The target is a CBF/NF-Y/archaeal histone domain-containing transcription factor protein from Ascidiacea.

Target sequence: MSEVITESGSPEQLKPDTAALDNETEKSERATKLPLARIRTLIKADPHVTIASQESVFLIAKSTELFIDSLAKNMYKITQQQKRKTMYKKDLETVIEILDEFAFLEGTTD

Starting nanobody, numbered sequentially along the chain: DVQLQESGGGLVQAGGSLRLSCAASGSILDLDVVGWWRQAPGKEREFVARISNGGNIKLADSVKGRFTISIDSAENTLALQMNRLKPEDTAVYYCFAFDKRLYWGQGTQVTVSS

Predicted complex (target, then binder):
Amino acid sequence: MSEVITESGSPEQLKPDTAALDNETEKSERATKLPLARIRTLIKADPHVTIASQESVFLIAKSTELFIDSLAKNMYKITQQQKRKTMYKKDLETVIEILDEFAFLEGTTD
Amino acid sequence: DVQLQESGGGLVQAGGSLRLSCAASGSILDLDVVGWWRQAPGKEREFVARISNGGNIKLADSVKGRFTISIDSAENTLALQMNRLKPEDTAVYYCFAFDKRLYWGQGTQVTVSS
Repeated sequence: MSEVITESGSPEQLKPDTAALDNETEKSERATKLPLARIRTLIKADPHVTIASQESVFLIAKSTELFIDSLAKNMYKITQQQKRKTMYKKDLETVIEILDEFAFLEGTTD
Repeated sequence: DVQLQESGGGLVQAGGSLRLSCAASGSILDLDVVGWWRQAPGKEREFVARISNGGNIKLADSVKGRFTISIDSAENTLALQMNRLKPEDTAVYYCFAFDKRLYWGQGTQVTVSS
């Protein structure tokens, strides 16, 4: 598993300690489904971003997953209300028009 | 379930004004979003205006400067004031609300003659 390599671990161990830690549960809770290396690449696509800490990358990735969940759930409410099973572009257009938290997506459906 | 009923539609001359109202079965202020869509004959529904529970208003570009959306909390109604009406505004106007799901009214006909 990836966590082992990393980190935190580190070694030592010989000293099986510490380190190892309490960590397995915590690592599971902090896992993301999006690949952090890809998120880091996206963050650094802005030329003004020179350094992003690992914690910042993780928090952005986690926030992105929460955003996807929220957007999809709201779109699907529209889909179901229209007696459809498939979400379409028009469901996104509706969500963008009616919900403040998604208004920043205006223009993405062009 | 939220029940919505529009009123105030009718026939009006171009350049005239009309005020639509939408009554809701529950408190309008408890709904996440309320607003108006319209459907002209042979066309898909078109967004007109909405107001969110935070008070943020959005109007379609085609009606900006001519239409005003508001809530009358004392009457528990949503209103659409339509000024400088054009024949292109002819449509059935639907009140909608979004709160966990989308609710629609029955629609009220607005006809703008030239």

All structures and outcomes here are computed predictions, and none has been checked by experiment.

## Trial 1: Arg50Leu

With Arg50Leu in the binder's CDR2, predicted binding is reduced. In the parent, the best design so far, Arg50 forms a salt bridge with target Asp100, hydrogen-bonds to the backbone of target Glu97 and Ile98, and lies against Ile98. Leucine can supply neither charge nor side-chain hydrogen bonds, which probably explains why the variant has no reliable pose.

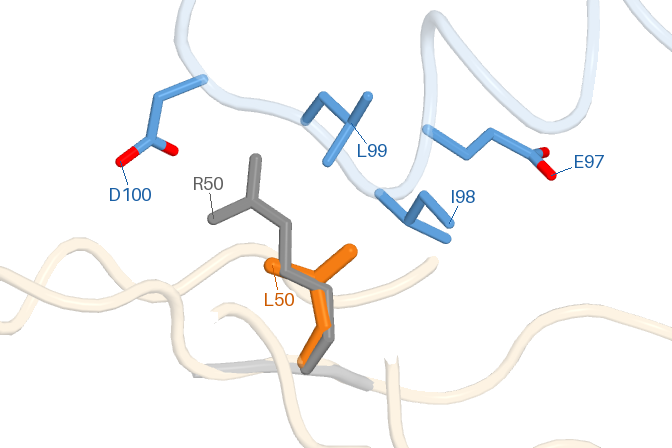
Arg50Leu laid onto the parent's pose near target Glu97, Ile98, Leu99 and Asp100, with the old side chain gray, the new one orange and target residues blue. Dashes in these pictures mark polar contacts in a single prediction; the text goes by what most predictions agree on, which may be fewer bonds.

## Trial 2: Phe98Gly

Phe98Gly, in CDR3, is predicted to destabilize the complex. The parent's aromatic ring rests on target Ile98 and Leu99. Glycine removes that hydrophobic cover and makes the loop more flexible, and the variant cannot be placed with confidence.

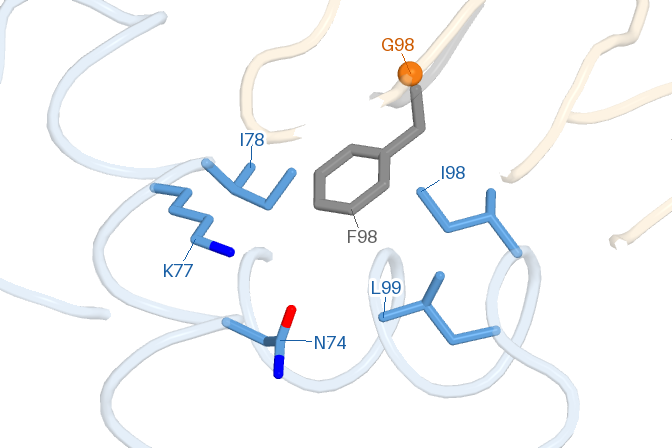
Phe98Gly laid onto the parent's pose, with target Asn74, Lys77, Ile78, Ile98 and Leu99.

## Trial 3: Val33Ser

Val33Ser, in CDR1, greatly improves predicted binding. Valine only packs against target Ile98, whereas serine keeps that contact and adds a hydrogen bond to the Ile98 backbone. Nearby, binder Arg50 and Ser52 settle against target Asp100, and the Ser52 hydrogen bond moves from its side chain to its backbone. A small hydroxyl seems to suit this spot because it satisfies a backbone polar group without crowding it. This variant becomes the parent.

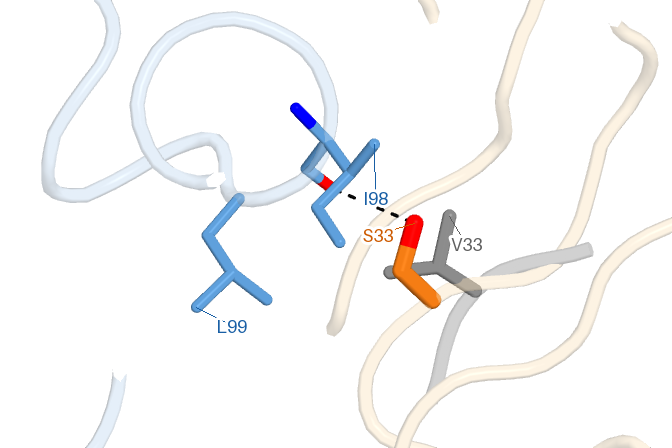
Val33Ser beside target Ile98 and Leu99.

## Trial 4: Phe98Gly

Made in the new parent, Phe98Gly is expected to give a much weaker binder. The ring now reaches target Lys77 and Ile78 as well as Ile98 and Leu99, and without it no dependable pose emerges. Its wider contact may be why the loss is larger this time.

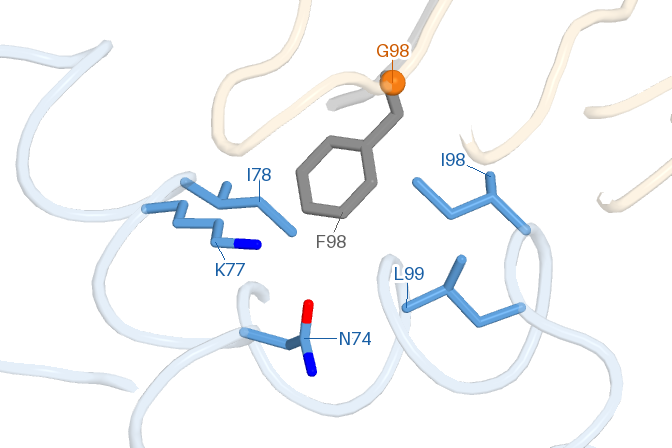
Phe98Gly laid onto the Ser33 parent's pose, with target Asn74, Lys77, Ile78, Ile98 and Leu99.

## Trial 5: Phe96Trp

Phe96Trp, in CDR3, reduces predicted binding. Both rings contact target Ile98, and binder Arg45 gains a hydrogen bond to target Thr94. However, the binder loses Ser33's packing on Ile98, Ser52's bond to the Asp100 backbone and Lys58's salt bridge with Glu97. The larger ring may nudge the binder out of its fit.

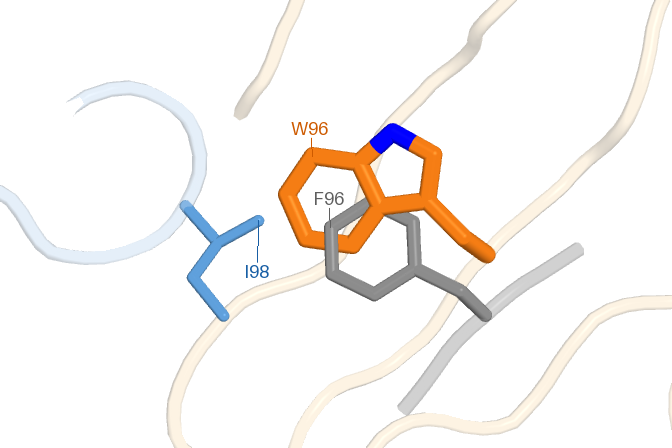
Phe96Trp beside target Ile98.

## Trial 6: Arg50Glu

Arg50Glu is predicted to destabilize the complex severely. It replaces the salt bridge partner of target Asp100 with a like charge that cannot donate hydrogen bonds to the target backbone. Repulsion from this acidic stretch probably adds to the loss, and the binder's placement becomes uncertain.

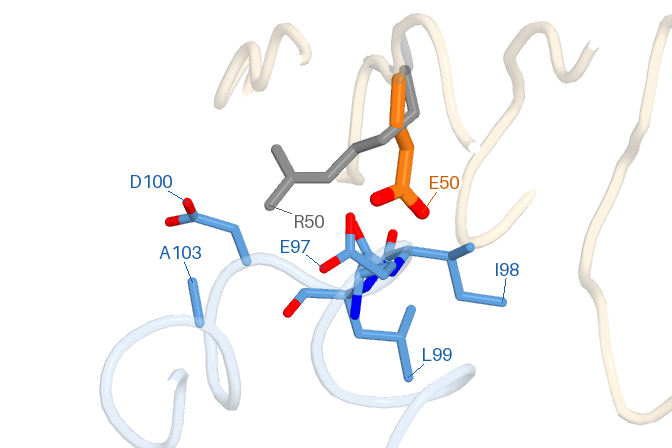
Arg50Glu laid onto the parent's pose, with target Glu97, Ile98, Leu99, Asp100 and Ala103.

## Trial 7: Leu102Asp

With Leu102Asp in CDR3, predicted binding is sharply reduced. The leucine only grazes target Gln81, Thr94 and Ile98, yet the variant has no trustworthy pose. A charge beside hydrophobic Ile98 may be costly to shield from water, so even a light contact can restrict the choice of residue.

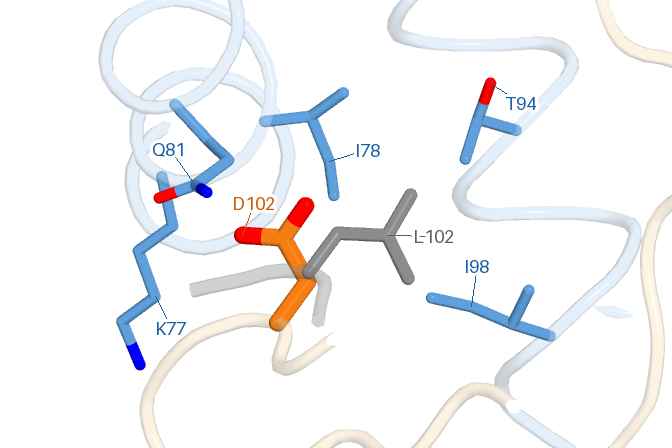
Leu102Asp with target Lys77, Ile78, Gln81, Thr94 and Ile98.

## Trial 8: Asp32Glu

Asp32Glu, in CDR1, leaves predicted binding essentially unchanged. Aspartate brushes target Lys77 and Leu99, while glutamate brushes Asn74 and Leu99. The backbone hydrogen bond from binder Asp99 to target Lys77 disappears at no evident cost. This peripheral position appears to accept either acid, and the parent keeps Asp32.

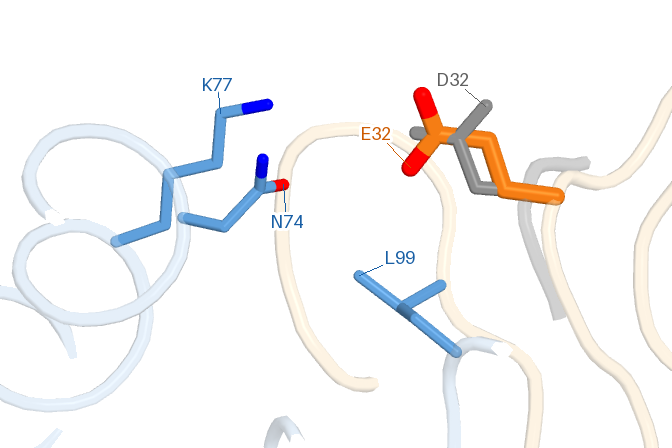
Asp32Glu near target Asn74, Lys77 and Leu99.

## Trial 9: Arg50Val

The Arg50Val variant is expected to be a far weaker binder. Short, nonpolar valine cannot reproduce arginine's bonds to target Asp100 or the backbone of Glu97 and Ile98, and no convincing pose is found. Simply avoiding a negative charge here seems insufficient.

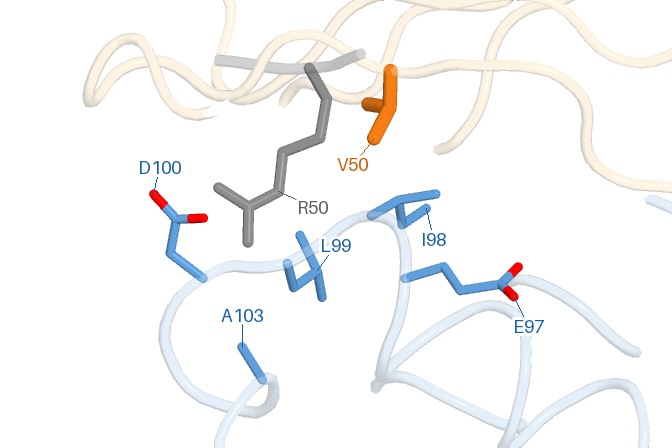
Arg50Val with target Glu97, Ile98, Leu99, Asp100 and Ala103.

## Trial 10: Arg101Leu

Predicted binding is reduced by Arg101Leu in CDR3. Leucine packs against target Gln81, which arginine hardly reaches, and binder Trp37 gains contact with target Thr94. Elsewhere, binder Ser33 loses its packing on Ile98, and Ser52 loses its packing and backbone bond at target Asp100. The new contacts apparently do not repay those losses.

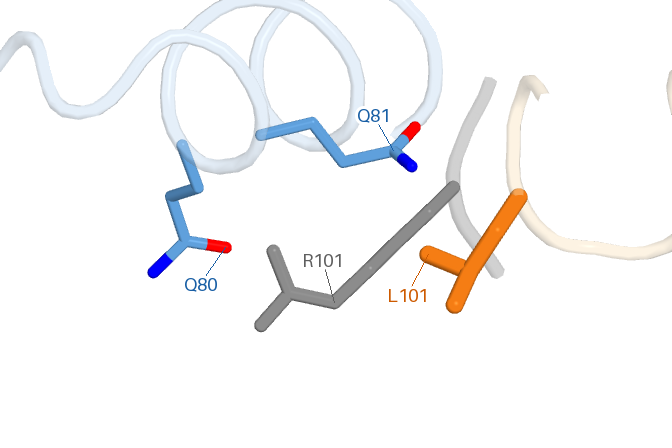
Arg101Leu near target Gln80 and Gln81.

## Trial 11: Ser52Arg and Leu102His

Together, Ser52Arg in CDR2 and Leu102His in CDR3 strongly reduce predicted binding. The parent's Ser52 fits against target Leu99 and Asp100 and bonds to the Asp100 backbone, while Leu102 lightly meets Gln81, Thr94 and Ile98. The variant's pose is unreliable. Arginine may be too bulky or histidine too polar, but their effects cannot be separated.

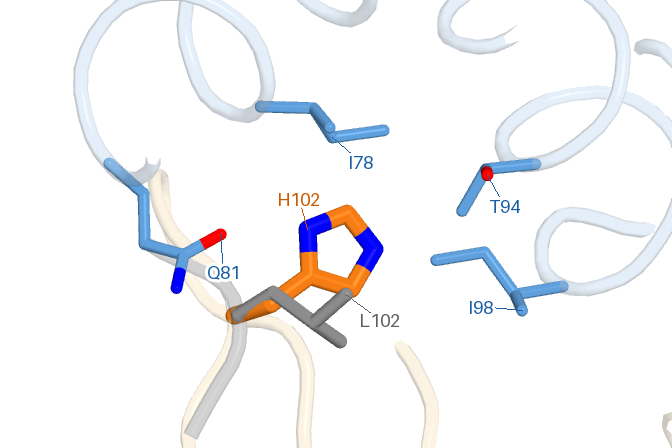
Leu102His laid onto the parent's pose, with target Ile78, Gln81, Thr94 and Ile98.

## Trial 12: Arg50Tyr

Arg50Tyr greatly destabilizes the predicted complex. Tyrosine offers size and a hydroxyl, but no positive charge for target Asp100, and the binder is not placed with any certainty. Taken with leucine, glutamate and valine, this suggests that the site needs arginine's combination of reach, charge and hydrogen bond donors.

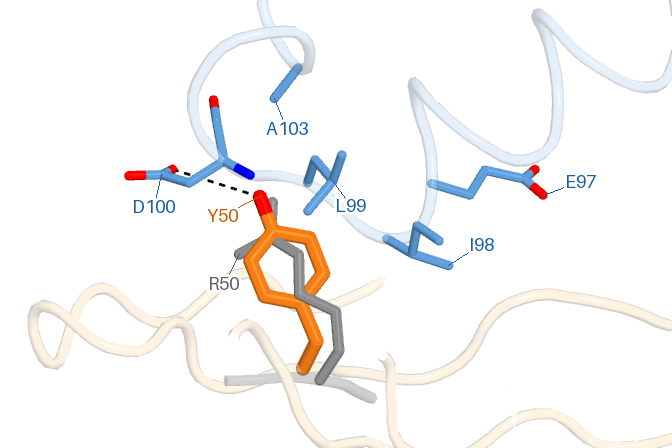
Arg50Tyr with target Glu97, Ile98, Leu99, Asp100 and Ala103.

## Trial 13: Ser33Lys

Ser33Lys is expected to make a much weaker binder. Serine sits against target Ile98 and bonds to its backbone, whereas the lysine variant finds no credible pose. Although target Asp100 and Glu101 are nearby, a long, charged side chain probably does not fit this close approach.

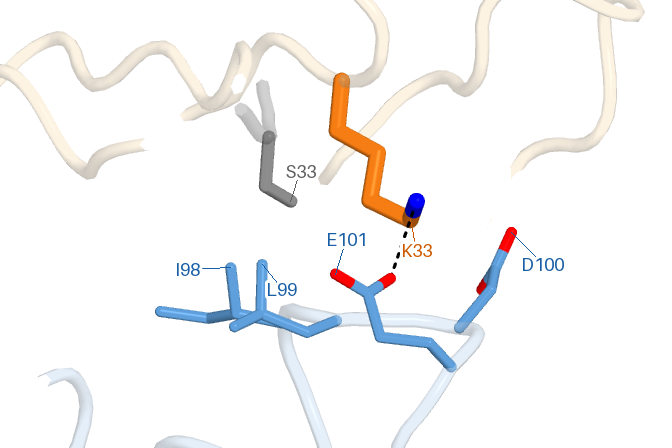
Ser33Lys with target Ile98, Leu99, Asp100 and Glu101.

## Trial 14: Ser52Thr and Phe96Met

Combining Ser52Thr and Phe96Met reduces predicted binding. Threonine bonds to the side chain of target Asp100 instead of its backbone and no longer packs on Leu99, while methionine keeps the contact with Ile98. Binder Trp37 and Leu102 gain contacts with Thr94 and Ile78, but Arg50 stops packing on Asp100, and Phe98 and Asp99 lose their hold on Lys77. These mild changes seem to shift the interface, though neither can be blamed alone.

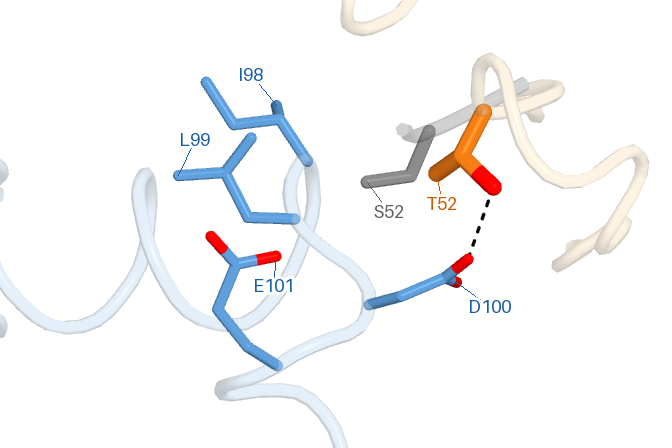
Ser52Thr with target Ile98, Leu99, Asp100 and Glu101.

## Trial 15: Phe98His

With Phe98His, predicted binding is greatly reduced. Histidine still meets target Ile98 and Leu99 but gives up Lys77 and Ile78. Binder Trp37 picks up Thr94, while Ser33's packing on Ile98, Arg50's packing on Asp100 and Ser52's bond to the Asp100 backbone all disappear. The smaller, more polar ring seems unable to span the target's helix and loop as phenylalanine does.

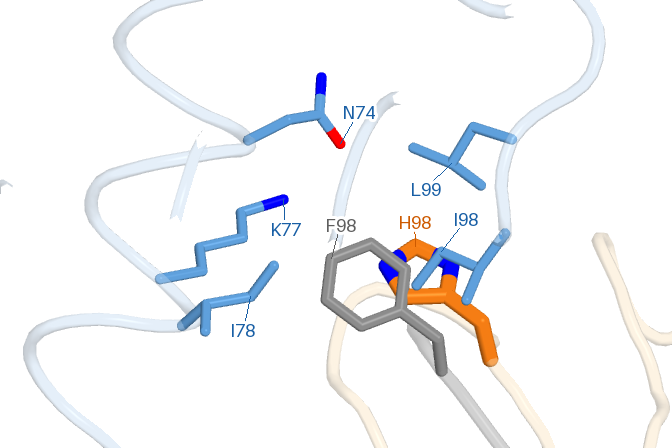
Phe98His with target Asn74, Lys77, Ile78, Ile98 and Leu99.

## Trial 16: Ser33Ile and Asn53Asp

Ser33Ile, paired with Asn53Asp in CDR2, is predicted to destabilize the complex markedly, and the resulting pose is uncertain. Isoleucine removes the hydroxyl that bonds to the backbone of target Ile98. Aspartate puts a negative charge where asparagine skims target Glu101. Either could be responsible.

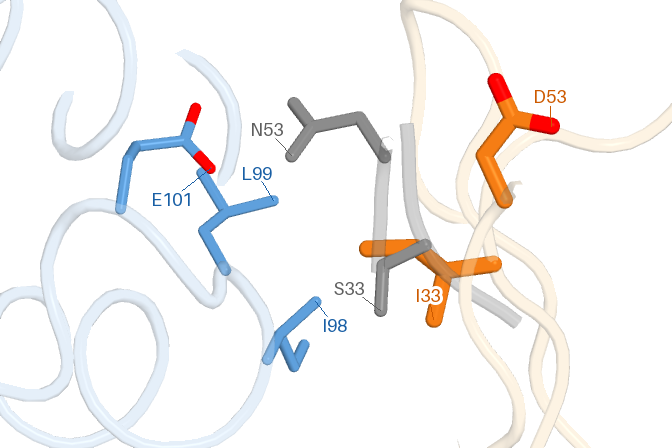
Ser33Ile and Asn53Asp with target Ile98, Leu99 and Glu101.

## Trial 17: Leu102Met

Leu102Met is predicted to stabilize the complex. Where leucine makes only glancing contact, methionine packs against target Gln81 and Ile98, and binder Phe98 extends its contact to Asn74. The flexible, unbranched side chain probably reaches this surface better while remaining nonpolar. The change is carried into the parent.

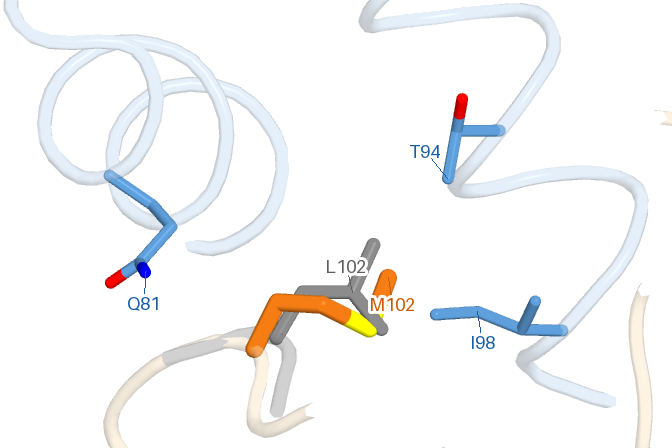
Leu102Met with target Gln81, Thr94 and Ile98.

## Trial 18: Asp99Gly and Lys100Asp

With Asp99Gly and Lys100Asp in CDR3, predicted binding is improved. Binder Gly99 preserves the backbone hydrogen bond to target Lys77, and the binder's new Asp100 touches Lys77 as lightly as the lysine did. The new contacts come from binder Trp104, which packs against and hydrogen-bonds to target Gln81. Glycine may let the loop adjust, and aspartate may suit the nearby positive charge, but neither is tested alone. Both changes join the parent.

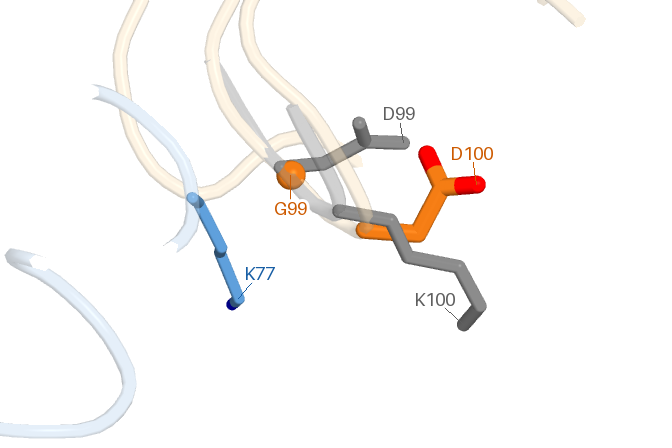
Asp99Gly and Lys100Asp beside target Lys77.

## Trial 19: Ser33His and Phe98Ile

The variant with Ser33His and Phe98Ile is expected to be a far weaker binder. Histidine packs on target Ile98 and Leu99 and bonds to the backbone of Asp100 instead of Ile98. Isoleucine retains Ile98 and Leu99 but loses Asn74, Lys77 and Ile78.

Binder Ser52, Lys58 and Met102 gain contacts with target Asp100, Glu97 and Ile78, respectively. However, Trp37 leaves Glu97, and Arg50 loses its bond to the Glu97 backbone and its packing on Asp100. Crowding at binder position 33 and reduced reach at 98 are both plausible causes.

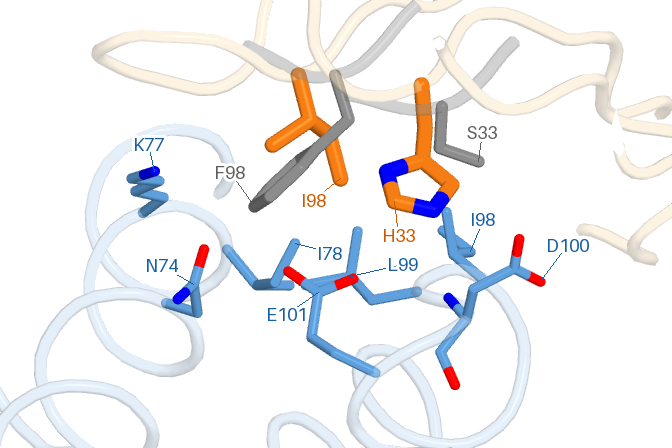
Phe98Ile and Ser33His with target Asn74, Lys77, Ile78, Ile98, Leu99, Asp100 and Glu101.

## What the predictions favor

The best design comes from trial 18 and carries Val33Ser, Asp99Gly, Lys100Asp and Leu102Met. Its interface is modelled with confidence, and its predicted binding is greatly improved over the start.

Final sequence: DVQLQESGGGLVQAGGSLRLSCAASGSILDLDSVGWWRQAPGKEREFVARISNGGNIKLADSVKGRFTISIDSAENTLALQMNRLKPEDTAVYYCFAFGDRMYWGQGTQVTVSS

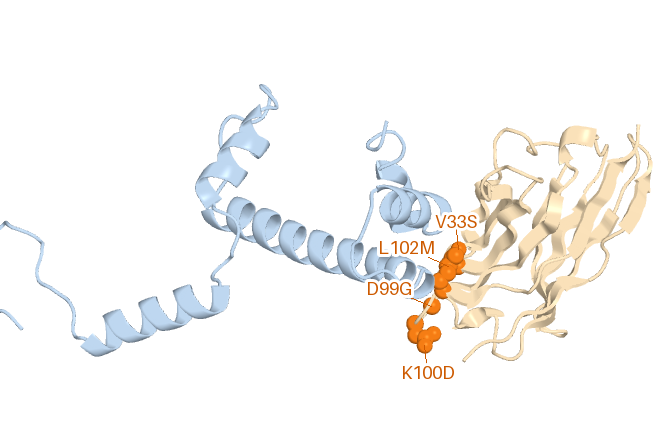
The whole final complex, with the target pale blue, the binder pale orange and side chains that differ from the start as orange spheres.

The predictions favor a binder that surrounds target Ile98 with nonpolar side chains, here Trp37, Phe96, Phe98 and Met102. Phenylalanine is the preferred residue at binder position 98, where it spans from target Ile98 and Leu99 to Asn74, Lys77 and Ile78. Flexible methionine suits position 102 and, with Trp104, covers target Gln81.

The target's stretch from Glu97 to Asp100 also calls for well-placed polar partners. Binder Arg50 pairs with Asp100 and bonds to the backbone, small Ser33 and Ser52 engage the backbone of Ile98 and Asp100, and Asn56 bonds to Asp100. Binder Lys58 forms salt bridges with Glu97 and Glu106, while Phe47 rests on Glu97. In CDR3, Gly99 and an aspartate at 100 are favored as a pair.

The predictions argue against replacing Arg50, shrinking Phe98, enlarging Ser33 or Phe96, and putting an acid at binder position 102. They also disfavor extra packing at the edge, as with Leu101, when it comes with looser contacts around target Ile98 and Asp100.